Design review of a minibinder against 4-oxalocrotonate tautomerase

The target was 4-oxalocrotonate tautomerase from Fulvimarina manganoxydans.

Target sequence: MPFIHVRYSGESLSVKAIEALRSTILDEMASTMHKVRDLTSVLIERVEGADWTVGGTIRMSAAHVEAIVTAGTNSEAEKAAFIAAVYGRLAELFGPNLSEATYVVVREVPSVSWGYGGRTQEARRLERDGAKA

Starting binder, 86 residues: DFRRALRFLLFEIRAFIILAILVGREDARDARNGGRPEYPYLPDDAEGDQTYEGRRARRRRLLRRSYRRMMRALRNFIRRYIINPQ

The two are predicted to dock like this:
Amino acid sequence: MPFIHVRYSGESLSVKAIEALRSTILDEMASTMHKVRDLTSVLIERVEGADWTVGGTIRMSAAHVEAIVTAGTNSEAEKAAFIAAVYGRLAELFGPNLSEATYVVVREVPSVSWGYGGRTQEARRLERDGAKA
Amino acid sequence: DFRRALRFLLFEIRAFIILAILVGREDARDARNGGRPEYPYLPDDAEGDQTYEGRRARRRRLLRRSYRRMMRALRNFIRRYIINPQ
């Protein structure tokens, strides 16, 4: 169950803009990262622009997207495509003032080192494979 | 403005070129391994077609999606600044 955390600074996005951003992330996780759409968790939050700096300078418009996935489930090309596609959509959504110091991160965590509902991803994999056996 | 639109178009072009290079390297590596997957691990949150054909099809879909983004940026730029200048 991948988890994506979006932090953005600047003007509050409209409900419609938030819905567009969420749909973009879900579409890219499904089509580019081949993750199950219904199992993809997305958290979007706004931060104050004064709390975001680059070289000590306040950035009025920036974003940080962190996608957590299980290690070994995505290729280099898939991750590059995700990073570029999400950044391009952020640039379209936030407009020309979006800082290039906008990060899209694919965090790869070993299956034994994270999980949801109190079980590791490794435990869930073994349960699935045992059920299929 | 024009410079920002050009900068965005160049971004999409570079993204496509980089992706094409990466896909080509992955295609070659996959072929060298006799089409066998390097790691058959499939977590419960994602199961994909892990056959050689399935992996190739996914790589082609990545390129096709990136190409479409690049072409959209190009068409928008041409329409705005070449065909229908304001």

The site combined an alanine-rich helix of the target, from Glu76 to Glu92, with a neighbouring surface that included Met1, His34 to Val36, Thr70, Gln121 and Arg128. The binder laid its first helix along the alanine-rich stretch and its second near target Thr32, while the loop between them reached Arg128. All structures and binding changes described here were computed predictions, not experimental observations.

1. The Y41S/R69I/R72N candidate was predicted to bind more weakly than the starting design. In the binder's loop, Ser41 traded contact with target Arg125 for a hydrogen bond to Asp129. The second-helix swaps gave up contact with target Ala85 and a salt bridge to Glu92, which may have outweighed the new bond.

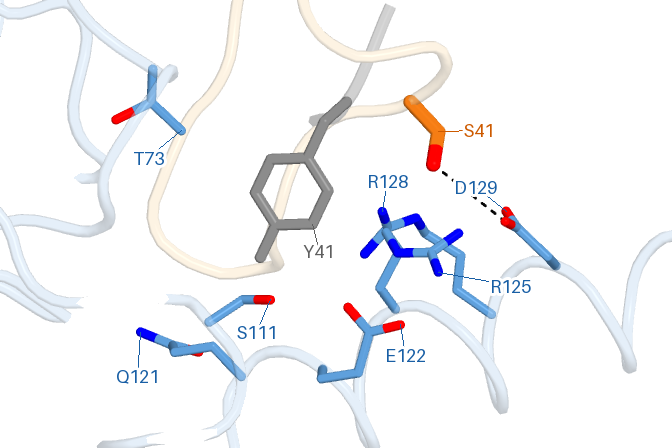
Y41S near target Arg125, Arg128 and Asp129, with the old side chain gray, the new one orange and target residues blue. The close-ups each come from a single predicted structure, whose polar contacts are dashed; only those that persist from model to model count as bonds in the text.

2. Predicted binding under F11M/L62K was severely impaired, and the binder could not be placed reliably. Its Phe11 had covered target Ala84, Tyr87 and Gly88, and its Leu62 had sat against Thr32, Ala77 and Glu78. Losing the ring or burying a charge could each explain the result.

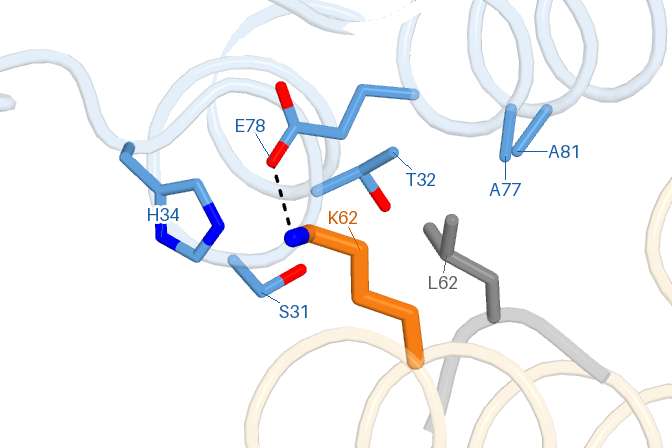
L62K beside target Thr32, Ala77 and Glu78.

3. The modelled interaction of F8M/L19E/L62A lost much of the starting design's strength, and no dependable complex emerged. Binder Phe8 had rested on target Gly88, Ala91 and Glu92, and binder Leu19 on Ala77 and Ala81. Alanines offer a glutamate little compensation for shedding water, and shortening binder Leu62 probably left a gap.

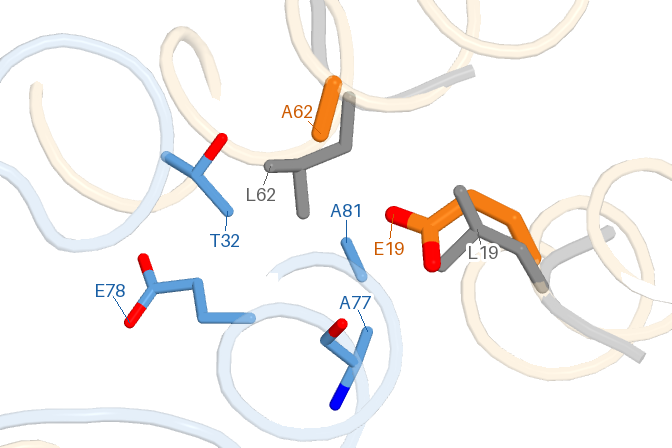
L62A and L19E laid onto the earlier design's pose, near target Thr32, Ala77, Glu78 and Ala81.

4. After V23M/L42Q/R69V, predicted affinity was far lower. Binder Met23 gained contact with target Ala77, but binder Gln42 met Thr73 in place of a backbone hydrogen bond to Arg128. The binder's Val69 missed target Ala85, and its Leu62 left Ala77 and Glu78, suggesting a disturbed fit for the second helix.

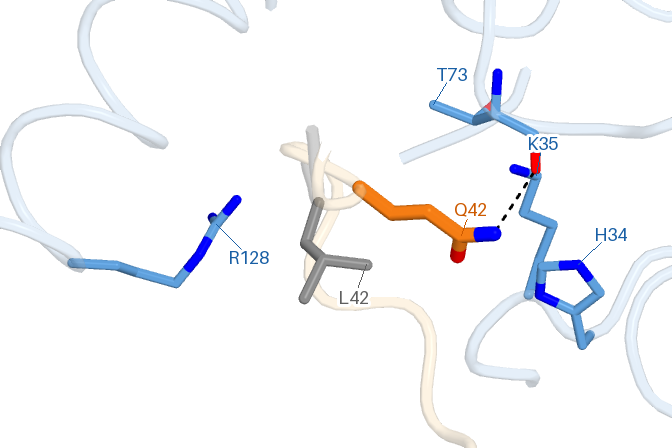
L42Q with target His34, Lys35, Thr73 and Arg128.

5. For F8R/D44Y/E47D, binding was expected to fall. Binder Arg8 still touched target Glu92 but no longer covered Gly88 and Ala91, a flat patch probably better suited to a ring. Neither new loop residue found a firm contact, and binder Arg72 lost its salt bridge to target Glu92.

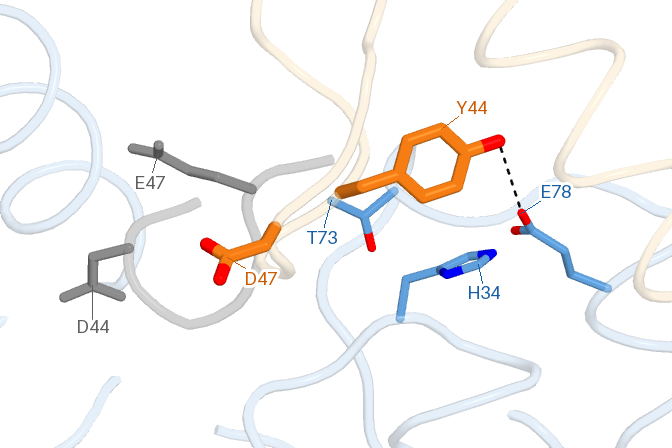
D44Y and E47D near target His34, Thr73 and Glu78, with the old binder laid onto the new pose.

6. The A15I/E26Y/E47Y candidate was predicted to bind far more weakly than the start, and its placement was uncertain. Binder Glu26 had hydrogen-bonded to target Ser75 and the backbone of Glu76 and Ala77. A carboxylate suits the exposed amides at the start of a helix, and tyrosine probably could not replace this cap, although the other swaps may have contributed.

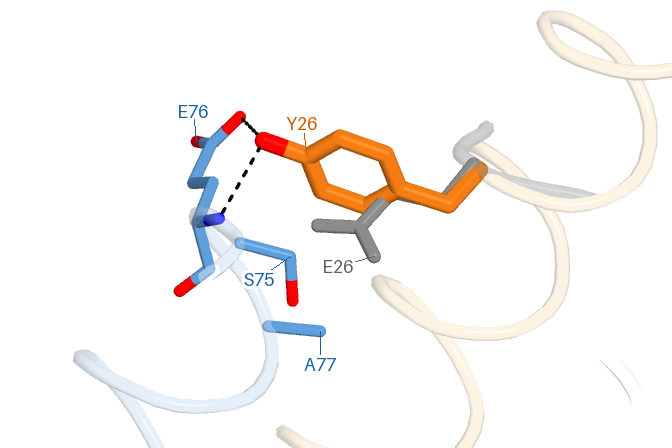
E26Y beside target Ser75, Glu76 and Ala77.

7. Computed binding under E26D/L42V/R65Y was greatly impaired. The binder's shorter Asp26 kept bonds to target Ser75 and Ala77, but lost the Glu76 backbone bond and lay near that residue's negative charge. Binder Val42 lost the backbone bond to target Arg128, and binder Tyr65 replaced a salt bridge to Glu28 with a hydrogen bond and packing.

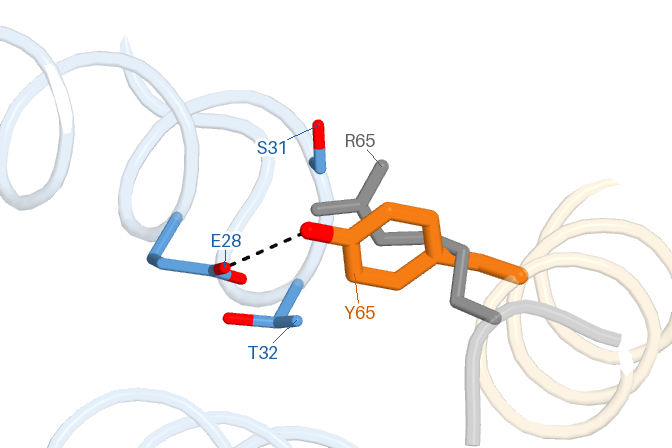
R65Y with target Glu28, Ser31 and Thr32.

8. The modelled interaction of L42D/A46I gained strength over the start. Binder Asp42 kept the backbone bond to target Arg128 and added hydrogen bonds to Thr70 and Gln121, which a leucine side chain cannot make. Binder Ile46 settled against target Ala30 and His34 to Val36, bonding backbone to backbone with His34. Together the swaps appeared to anchor the loop, and this became the best design so far.

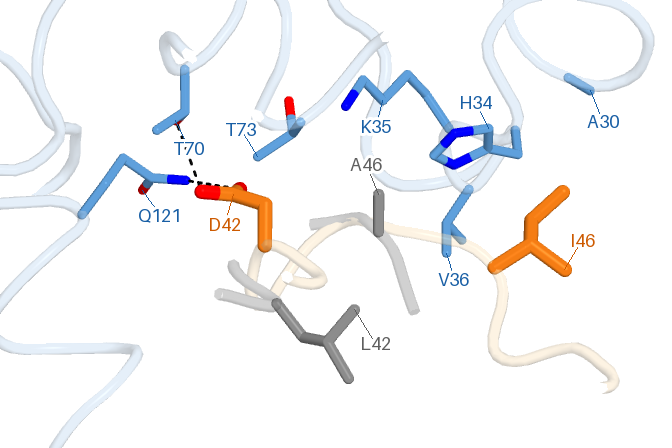
L42D and A46I among target His34, Val36, Thr70 and Gln121.

9. After L19M/E26L/D45L, predicted affinity was far lower, with no trustworthy bound arrangement. Leucine could reproduce neither the helix cap made by binder Glu26 nor the salt bridge from binder Asp45 to target Lys35. The effect of methionine at binder position 19 could not be separated out.

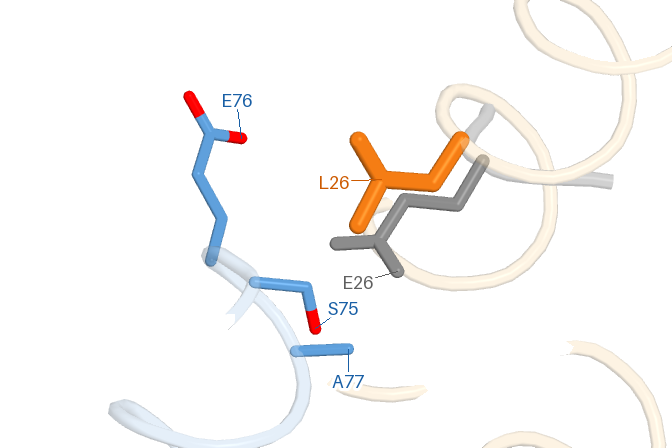
E26L beside target Ser75, Glu76 and Ala77.

10. For L22Y/D44M, binding was expected to fall sharply. In the best design so far, binder Asp44 hydrogen-bonded to target Gln121 and the backbones of Met1 and Val36. Methionine offered only packing, and binder Asp42 also let go of target Thr70. Losing this polar network probably outweighed the new contact between binder Tyr22 and target Ala80.

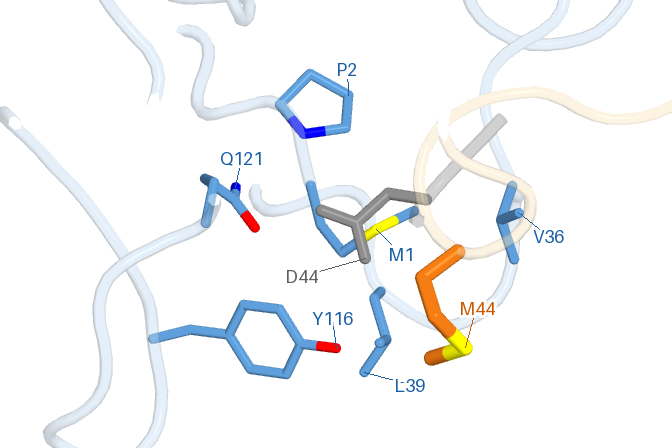
D44M among target Met1, Val36, Leu39 and Gln121.

11. The R7G/F11I/L62V candidate was predicted to bind far more weakly than the best design so far. Binder Ile11 only grazed target Tyr87, and binder Val62 retained only Thr32, so the smaller side chains apparently fell short of the surface. Binder Arg7 had made little contact, but glycine there may have destabilized the helix.

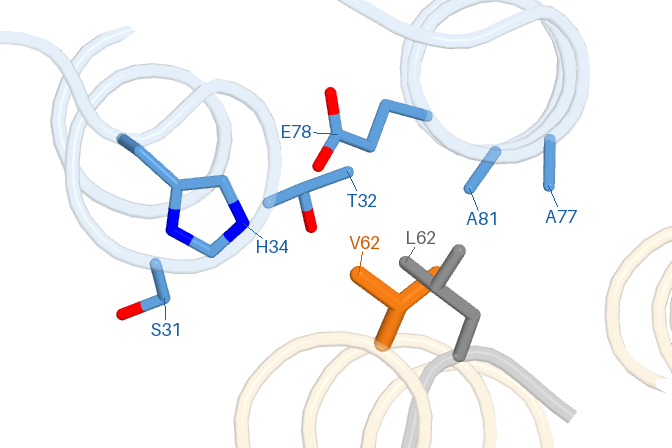
L62V near target Thr32, Ala77 and Glu78.

12. Predicted binding under E26Y/Y39H/Y41F was severely impaired, and no convincing complex formed in the model. The binder again lost its capping glutamate, this time along with loop tyrosines that had touched target Asn74, Ser75 and His34. The cap was a plausible cause, though not an isolated one.

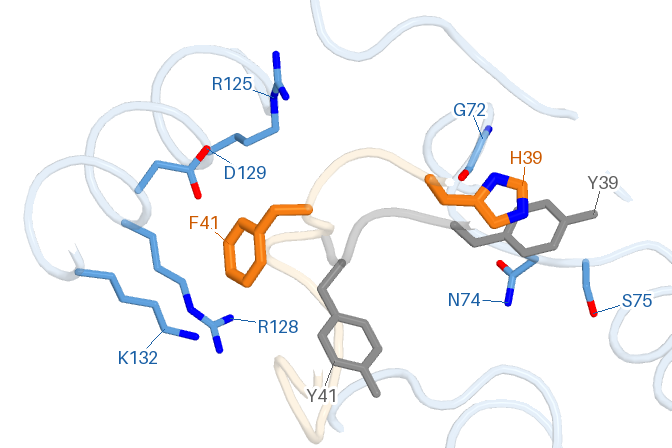
Y39H and Y41F near target Asn74, Ser75 and Arg128.

13. The modelled interaction of E26K/I46M lost a great deal of strength, leaving the binder's position unresolved. Lysine put a positive charge at the binder position facing the start of the target helix, where a negative one is generally preferred. The methionine may also have unsettled the loop beside target His34.

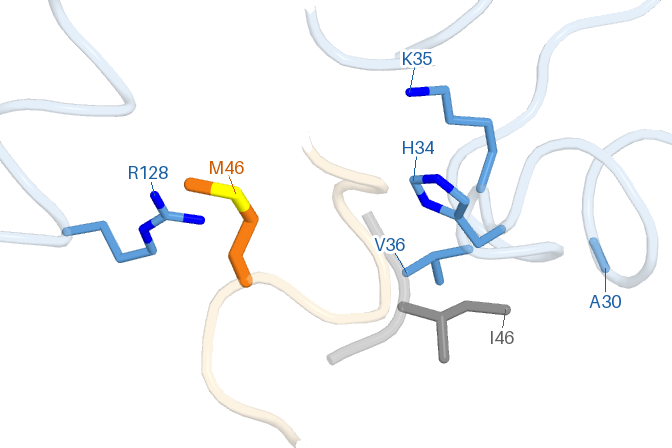
I46M laid onto the earlier design's pose, near target Ala30, His34, Lys35 and Val36.

14. After E12R/R36E/L62M, predicted affinity was higher, and all three swaps were carried forward. Reversing the charge at binder position 12 created a salt bridge to target Glu92, a likely contributor. Binder Met62 kept leucine's partners, while binder Glu36 made no lasting contact. The binder's Arg69 also paired with target Glu28, and its Arg65 hydrogen-bonded to Thr32.

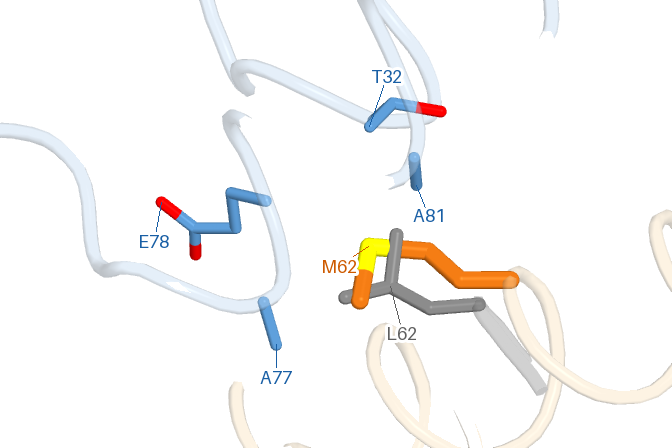
L62M with target Thr32, Ala77, Glu78 and Ala81.

15. For L22K/D44L, binding was expected to fall. Binder Lys22 gained a salt bridge to target Glu76, but binder Leu44 lost the aspartate's hydrogen bonds and lay against target Arg124, Arg125 and Arg128. Binder Asp42 again parted from target Thr70, suggesting that the two aspartates held the loop cooperatively.

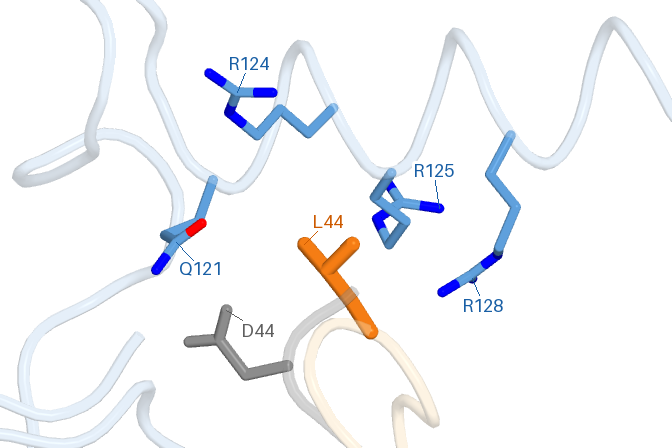
D44L near target Gln121, Arg124, Arg125 and Arg128, with the old binder laid onto the new pose.

16. The R4A/Y41R/I46A candidate was predicted to bind more tightly and became the best design so far. Binder Ala4 still touched target Pro96, and binder Arg41 kept its backbone bond to Arg128 despite lying near the positive Lys132. Binder Ala46 shed isoleucine's packing but kept the backbone bond to target His34. Although binder Phe8 regained target Gly88, the contacts did not clearly explain the gain.

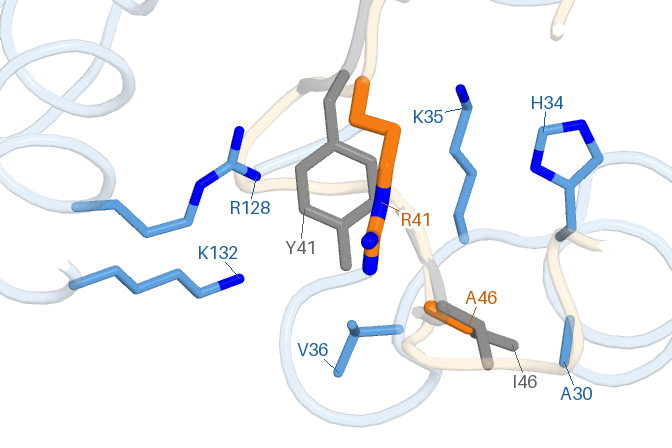
I46A and Y41R near target His34, Val36, Arg128 and Lys132.

17. Computed binding under D44I/D45Y/R69K was impaired. Binder Ile44 and Tyr45 substituted packing for the aspartates' hydrogen bonds and salt bridge, and binder Asp42 lost its bonds to target Thr70 and Gln121. Binder Lys69 preserved the pairing with target Glu28, so the loop swaps seemed the likelier cause, though binder Arg12 also lost its bridge to Glu92.

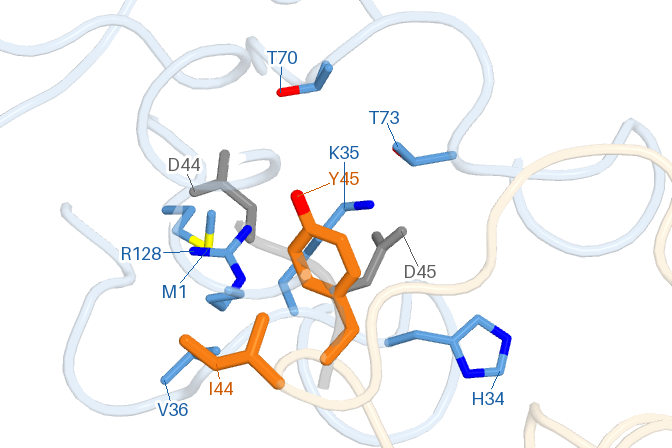
D44I and D45Y near target Met1, Lys35, Val36 and Arg128, with the old binder laid onto the new pose.

The best design overall was candidate 16, which carried R4A/E12R/R36E/Y41R/L42D/L62M, with position 46 back at alanine. It was predicted to bind far better than the start, and its interface was modelled with confidence.

Final sequence: DFRAALRFLLFRIRAFIILAILVGREDARDARNGGEPEYPRDPDDAEGDQTYEGRRARRRRMLRRSYRRMMRALRNFIRRYIINPQ

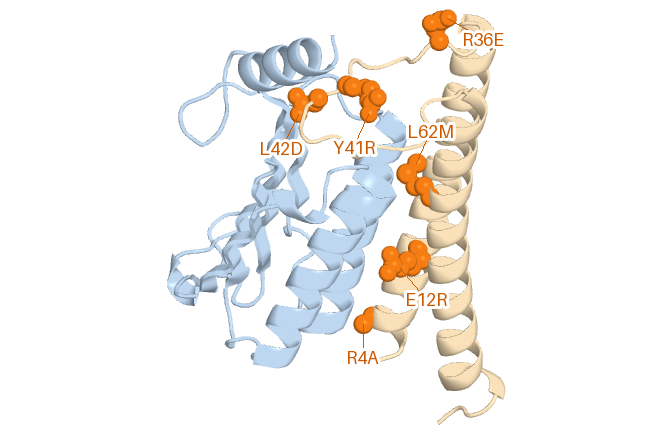
The final complex, with the target pale blue, the binder pale orange and side chains that differ from the start as orange spheres.

Because every candidate combined swaps, the preferences at single positions remained inferences. Along the target's alanine-rich helix, the predictions favored broad nonpolar cover from the binder: phenylalanines at 8 and 11, leucines at 19 and 22, and leucine or methionine at 62. Around that patch they favored complementary polar groups, with binder Glu26 capping the helix, Arg12 facing target Glu92, and a positive residue at 69 facing target Glu28.

In the binder's loop, the predictions favored aspartates at 42, 44 and 45, engaging target Thr70, Gln121, Met1 and Lys35, along with backbone bonds to target His34, Val36 and Arg128. Alanine sufficed at binder position 46. They disfavored designs that replaced Glu26, even with aspartate, that shrank or charged the central nonpolar residues, or that traded the hydrogen bonds of Asp44 for hydrophobic bulk.